The target is a CBS domain-containing protein from Actinomycetes.

Target sequence: MVLRPLVSVGPRDFARHAEGLMDDFGLTMLPVVDQDVFLGVVTEPGCRRGKEGVAAPHVQQVMTQPALTAGLDMDVRDLYDAMTVFDVLCVPVLDDGRVVGMVTRCEVLRAISHDDPHLRVGQLDGAGLTVIG

Starting nanobody, numbered sequentially along the chain: EVQLVESGGGLVQPGGSLRLSCAASGFTFSRFWMSWVRQAPGKGLEWIGRINPLGITAYNPSLKSLVTISRDNSKNTLYLQMNSLRAEDTATYYCARHQHIIGGNPSGGLDYWGQGTTVTVSS

All structures and binding effects described here are computed rather than measured.

## Variant 1: p.Gly103Ala

Gly103, in the binder's CDR3, makes a backbone-to-backbone hydrogen bond with target Ala67. With alanine here, the modelled interface improves, and the variant becomes the parent sequence. Ala103 keeps the bond and also rests against target Ala67 and Phe86, suggesting that its methyl group fills a small hydrophobic gap.

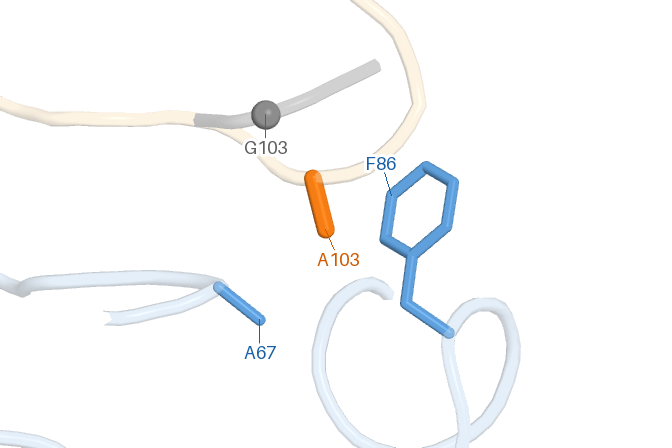
The p.Gly103Ala site beside target Ala67 and Phe86, with the old residue gray, the new one orange and the target blue. Only one of the repeated predictions is pictured each time, with dashes for its possible hydrogen bonds; only those that persist from model to model count as bonds in the text.

## Variant 2: p.Ile102Met

The neighboring binder residue, Ile102, only grazes target Ala67, Leu68 and Phe86. Methionine ranks about the same, so the parent sequence stays. Met102 settles against Leu68, but exchanging one hydrophobic side chain for another apparently adds little.

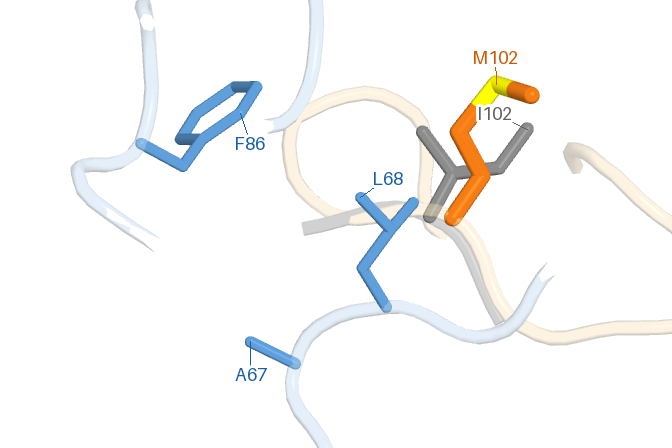
The p.Ile102Met substitution near target Ala67, Leu68 and Phe86.

## Variant 3: p.Ile56Leu

In CDR2, Ile56 makes marginal contact with target Met63 and Gln65. Leucine is favored by the calculation and is carried forward. It lies against Met63, perhaps because moving the branch point away from the backbone gives a better fit.

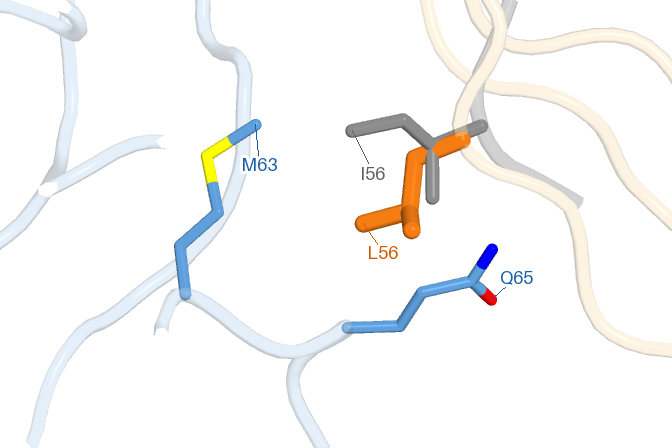
The p.Ile56Leu substitution with target Met63 and Gln65.

## Variant 4: p.Arg31Ser, p.Thr57Phe and p.Ile101His

In the current model, CDR1 Arg31 contacts target Val37, Gly97 and the similarly charged Arg98, while CDR2 Thr57 brushes target Gln65. CDR3 Ile101 rests on target Pro66 and hydrogen-bonds through its backbone to target Thr69.

The combination ranks far worse and is dropped. It has no reliable modelled placement on the target, so contacts cannot show which substitution is responsible.

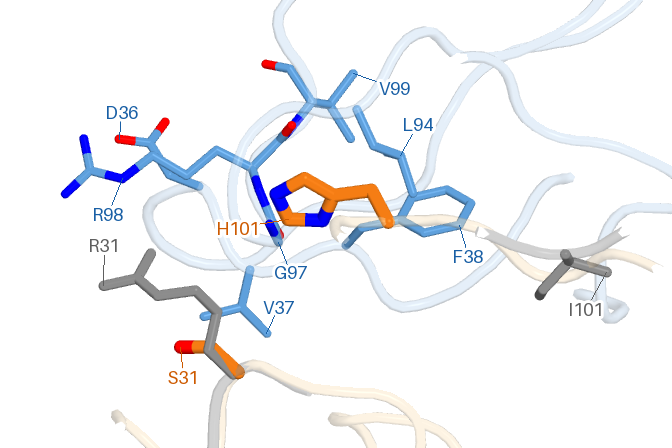
The p.Ile101His and p.Arg31Ser substitutions overlaid on the parent's pose, near target Val37, Leu94, Gly97 and Arg98.

## Variant 5: p.Trp33Tyr, p.Thr57Ala and p.Gln99Lys

CDR1 Trp33 covers target Phe38, Leu39, Gly40, Gln65 and Pro66, and hydrogen-bonds to the Phe38 backbone. Binder Thr57 and CDR3 Gln99 only skim target Gln65 and Leu94, respectively. Together, the substitutions are expected to enhance affinity, and all three enter the parent sequence.

Tyr33 stays against Phe38 and Gln65 and now hydrogen-bonds to the backbone of Leu39 and Gly40. Lys99 forms a salt bridge with target Asp73, while Ala57 remains peripheral. Elsewhere, binder Arg50 gains a backbone hydrogen bond with Gln65, and binder Leu56 loses its packing with target Met63. The new polar interactions plausibly explain the gain, though no substitution can be credited alone.

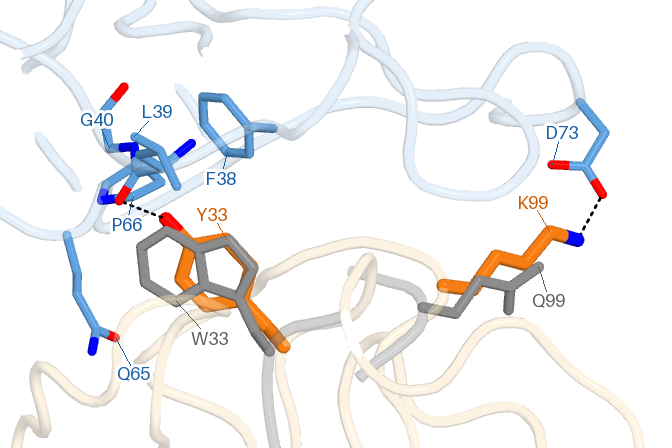
The p.Trp33Tyr and p.Gln99Lys substitutions among target Phe38, Leu39, Gly40, Gln65, Pro66 and Asp73.

## Variant 6: p.Ser107Thr

CDR3 Ser107 has no lasting contact with the target. Threonine leaves the ranking essentially unchanged and is not kept. It also fails to engage the target, which probably explains the neutral result despite some contact shifts elsewhere.

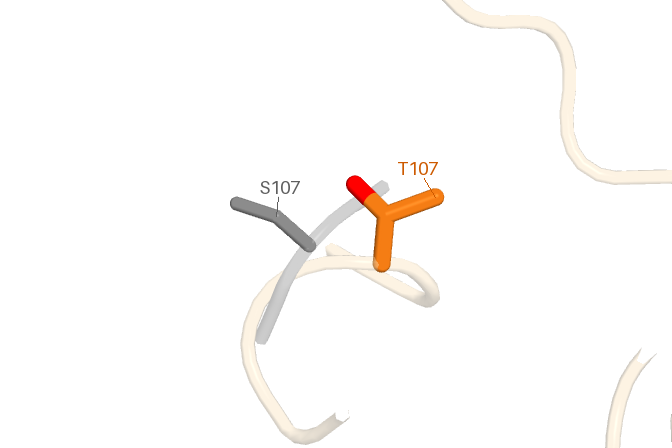
The p.Ser107Thr site, with no target residue close enough to show.

## Variant 7: p.Arg31Trp

Binder Arg31 now forms a salt bridge with target Asp96, hydrogen-bonds to its backbone, and lies along target Gly97 and Arg98. Tryptophan is strongly disfavored by the calculation, so arginine stays. No dependable binding geometry emerges. Losing the charge pair with Asp96 may cost more than is gained by relieving repulsion from Arg98, and the bulky ring may also fit poorly.

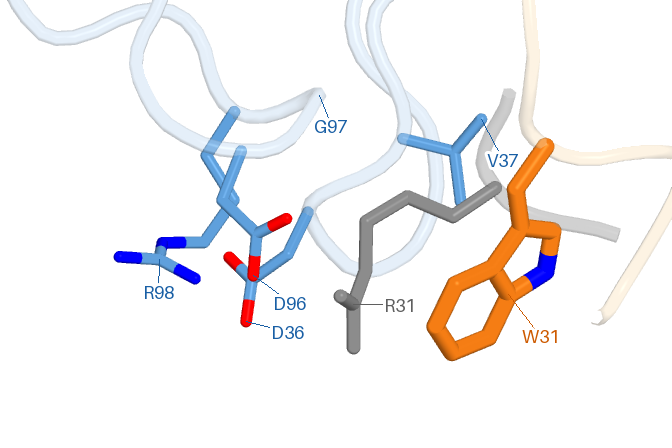
The p.Arg31Trp substitution beside target Val37, Asp96, Gly97 and Arg98.

## Variant 8: p.Ala103Trp

Binder Ala103 touches target Ala67 and Phe86 and shares a backbone hydrogen bond with Ala67. With tryptophan, the modelled interface deteriorates sharply, and alanine is retained.

Trp103 preserves those interactions, so local contacts do not explain the drop. Among other shifts, binder Tyr33 loses its bond to target Gly40, and binder His100 loses contact with target Ala70. The large ring may be nudging the rest of the interface out of position.

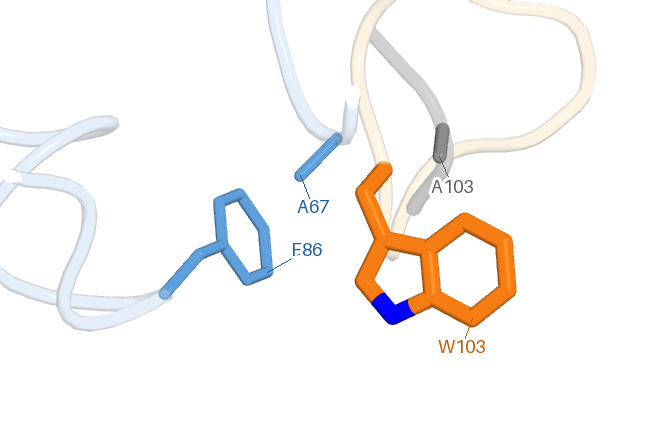
The p.Ala103Trp substitution with target Ala67 and Phe86.

## Variant 9: p.Pro53Asn, p.Leu54Phe and p.Ile101Asp

CDR2 Pro53 sits against target Val37 and Leu39, and binder Leu54 also meets Leu39. Binder Ile101 contacts target Pro66 and Thr69. This variant is far inferior by the score and is set aside. Its position on the target is uncertain. Putting polar groups at hydrophobic contacts is a plausible cause, but the substitutions cannot be separated.

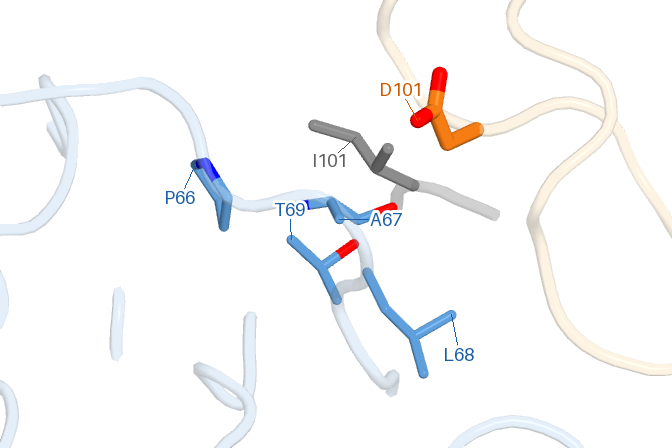
The p.Ile101Asp substitution alongside target Pro66 through Thr69.

## Variant 10: p.Ser30Tyr, p.Phe32Tyr and p.Leu56Pro

In CDR1, Ser30 grazes target Val37 and Phe32 rests on target Asp96 and Gly97. Binder Leu56 makes a backbone hydrogen bond with target Gln65. These substitutions are expected to reduce affinity greatly, and none is kept. The calculation finds no trustworthy arrangement of the complex. Added aromatic bulk or proline's rigid backbone could be responsible.

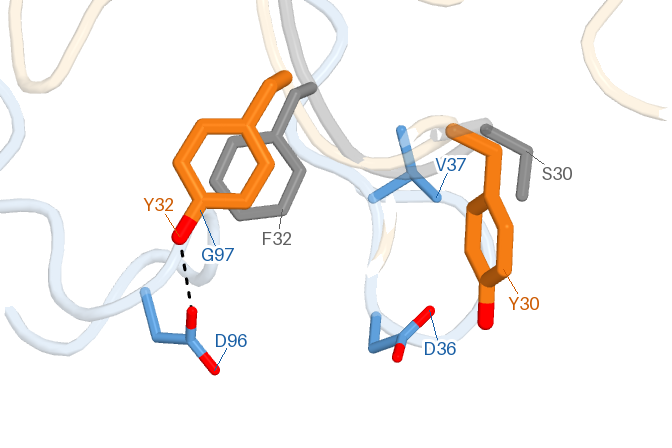
The p.Phe32Tyr and p.Ser30Tyr substitutions near target Asp36, Val37, Asp96 and Gly97.

## Variant 11: p.Phe32Tyr, p.Tyr33Arg and p.Ile101Leu

Binder Phe32 meets target Asp96 and Gly97, binder Tyr33 bonds to the target backbone at Leu39 and Gly40, and binder Ile101 lies against target Pro66 and Thr69. The trio ranks far worse, leaving the parent sequence in place. Without a reliable model of the complex, the loss of the Tyr33 ring is only one possible explanation.

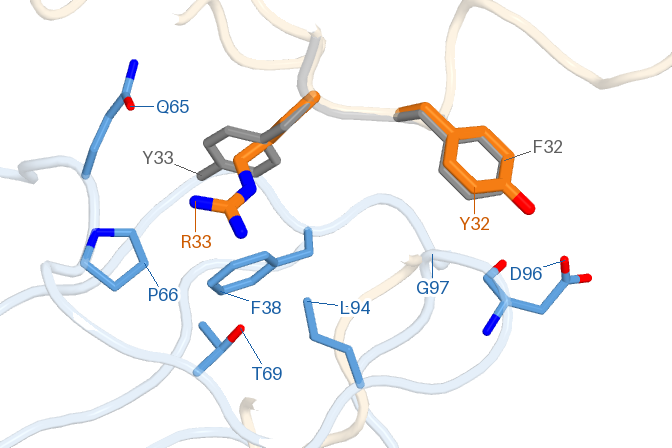
The p.Tyr33Arg and p.Phe32Tyr substitutions overlaid on the parent's pose, with target Phe38, Gln65, Asp96 and Gly97.

## Variant 12: p.Leu56Pro

Here binder Leu56, with its backbone hydrogen bond to target Gln65, changes alone. The calculation strongly disfavors proline, and leucine stays.

Pro56 makes no persistent target contact. Binder Arg50 also loses its backbone bond with Gln65, and binder Tyr33 its bond to target Gly40. Proline lacks an amide hydrogen and restricts backbone shape, so it probably disturbs this network. That could also account for variant 10.

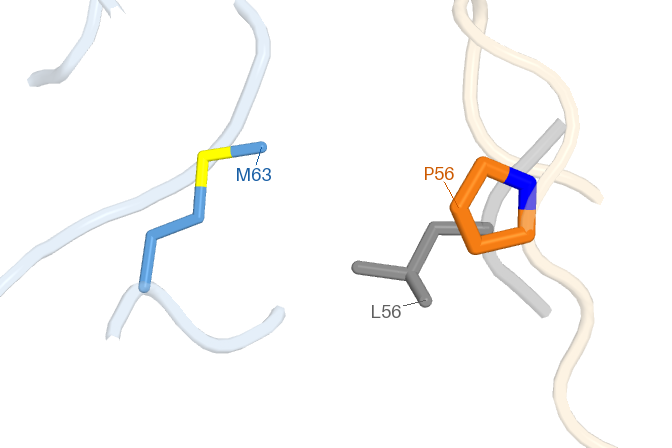
The p.Leu56Pro substitution beside target Met63.

## Variant 13: p.Ile101Ser

Binder Ile101 nestles against target Pro66 and Thr69, with its backbone hydrogen-bonded to Thr69. Serine alone is expected to reduce affinity sharply and is not adopted. No convincing placement is found. Since serine could make the same backbone bonds, a larger side chain is probably needed to seat the loop.

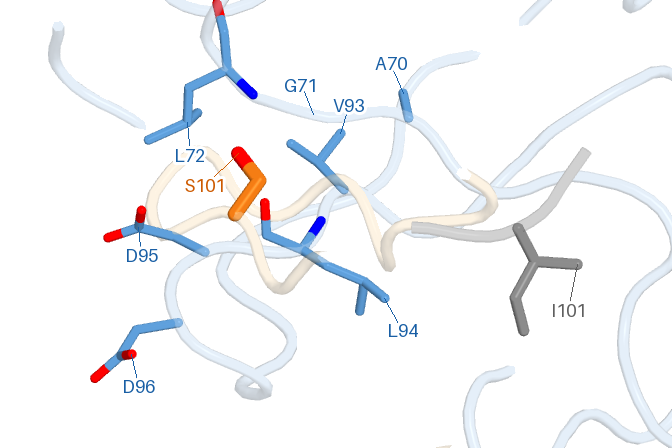
The p.Ile101Ser substitution overlaid on the parent's pose, near target Ala70, Gly71, Leu94 and Asp96.

## Variant 14: p.Pro53Met

Binder Pro53 contacts the hydrophobic target pair Val37 and Leu39. Methionine is far inferior by the score, so proline remains. The variant cannot be placed with confidence. Because methionine is also hydrophobic, proline's compact shape or its restraint of CDR2 seems to matter.

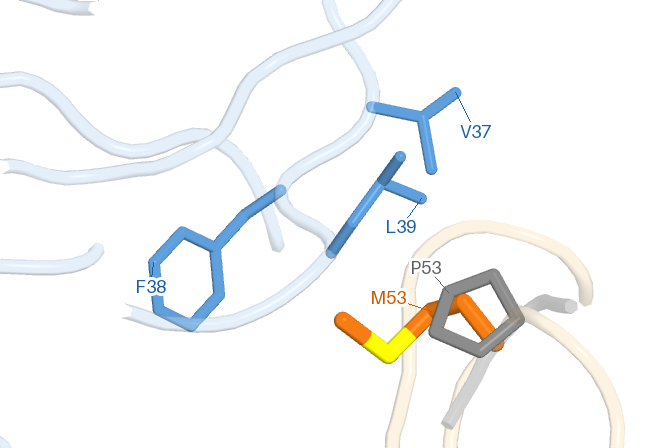
The p.Pro53Met substitution with target Val37, Phe38 and Leu39.

## Variant 15: p.Arg31Gln, p.Leu56Ile and p.Ile102Gly

Binder Arg31 pairs with target Asp96, binder Leu56 bonds to target Gln65, and binder Ile102 now leans on target Leu68 and Phe86. The variant ranks far worse and is discarded. Its binding geometry is unresolved. It removes a charge, reverses an earlier gain and deletes a hydrophobic side chain, any of which could contribute.

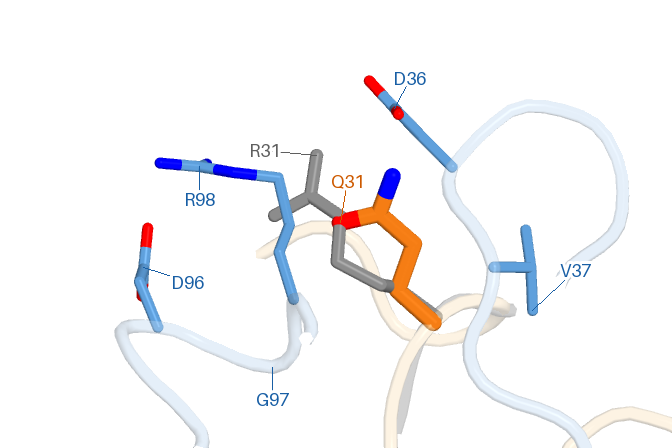
The p.Arg31Gln substitution near target Val37, Asp96, Gly97 and Arg98.

## Variant 16: p.Arg50Leu, p.Leu56Met and p.Ile101Tyr

CDR2 Arg50 and Leu56 both hydrogen-bond with target Gln65, while binder Ile101 engages target Pro66 and Thr69. The modelled interface deteriorates, and the parent sequence stands.

Leu50 touches Gln65 but no longer hydrogen-bonds to it. Met56 keeps its backbone bond and reaches target Met63, while Tyr101 retains the bonds to Thr69 and rests on target Pro66 and Ala67. Losing the Arg50 bonds may outweigh the added packing, although this variant does not isolate that effect.

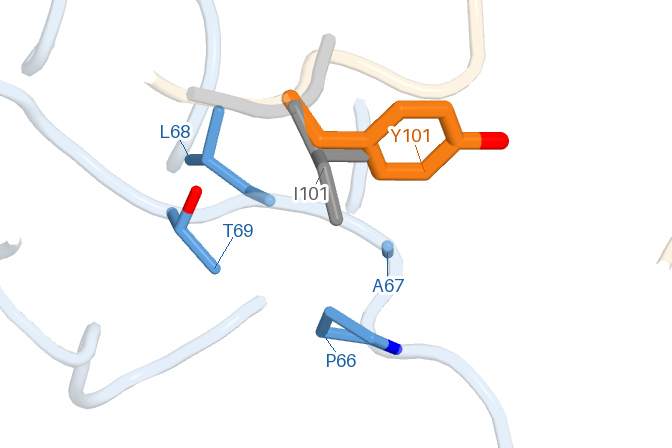
The p.Ile101Tyr substitution alongside target Pro66 through Thr69.

## What this target wants from a binder

The best design is variant 5, which carries p.Trp33Tyr, p.Ile56Leu, p.Thr57Ala, p.Gln99Lys and p.Gly103Ala. It ranks far better than the start, and its interface is predicted with moderate confidence.

Final sequence: EVQLVESGGGLVQPGGSLRLSCAASGFTFSRFYMSWVRQAPGKGLEWIGRINPLGLAAYNPSLKSLVTISRDNSKNTLYLQMNSLRAEDTATYYCARHKHIIAGNPSGGLDYWGQGTTVTVSS

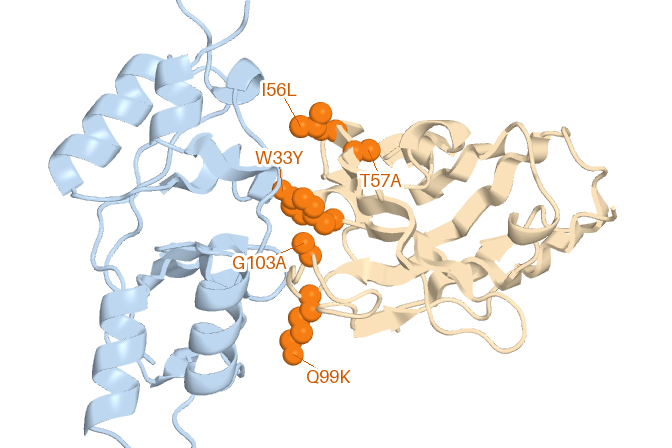
The final complex, with the target pale blue, the binder pale orange and the substituted side chains as orange spheres.

In CDR1, the predictions favor a positive Arg31 facing target Asp96 and an aromatic residue at 33 that can hydrogen-bond to the target backbone around Leu39. In CDR2, they favor compact Pro53 against target Val37 and Leu39, leucine at 56, and probably a hydrogen-bonding Arg50 beside target Gln65.

In CDR3, the preferred pattern is backbone pairing with target Ala67 and Thr69, supported by hydrophobic Ile101, isoleucine or methionine at 102, and a small alanine at 103 against target Phe86. Binder Lys99 complements target Asp73, although it and Tyr33 are supported only as part of a combination.

The predictions argue against tryptophan at binder positions 31 or 103, methionine at 53, proline at 56 and serine at 101. Overall, they favor closely fitting side chains that preserve the charge pairs and backbone hydrogen bonds.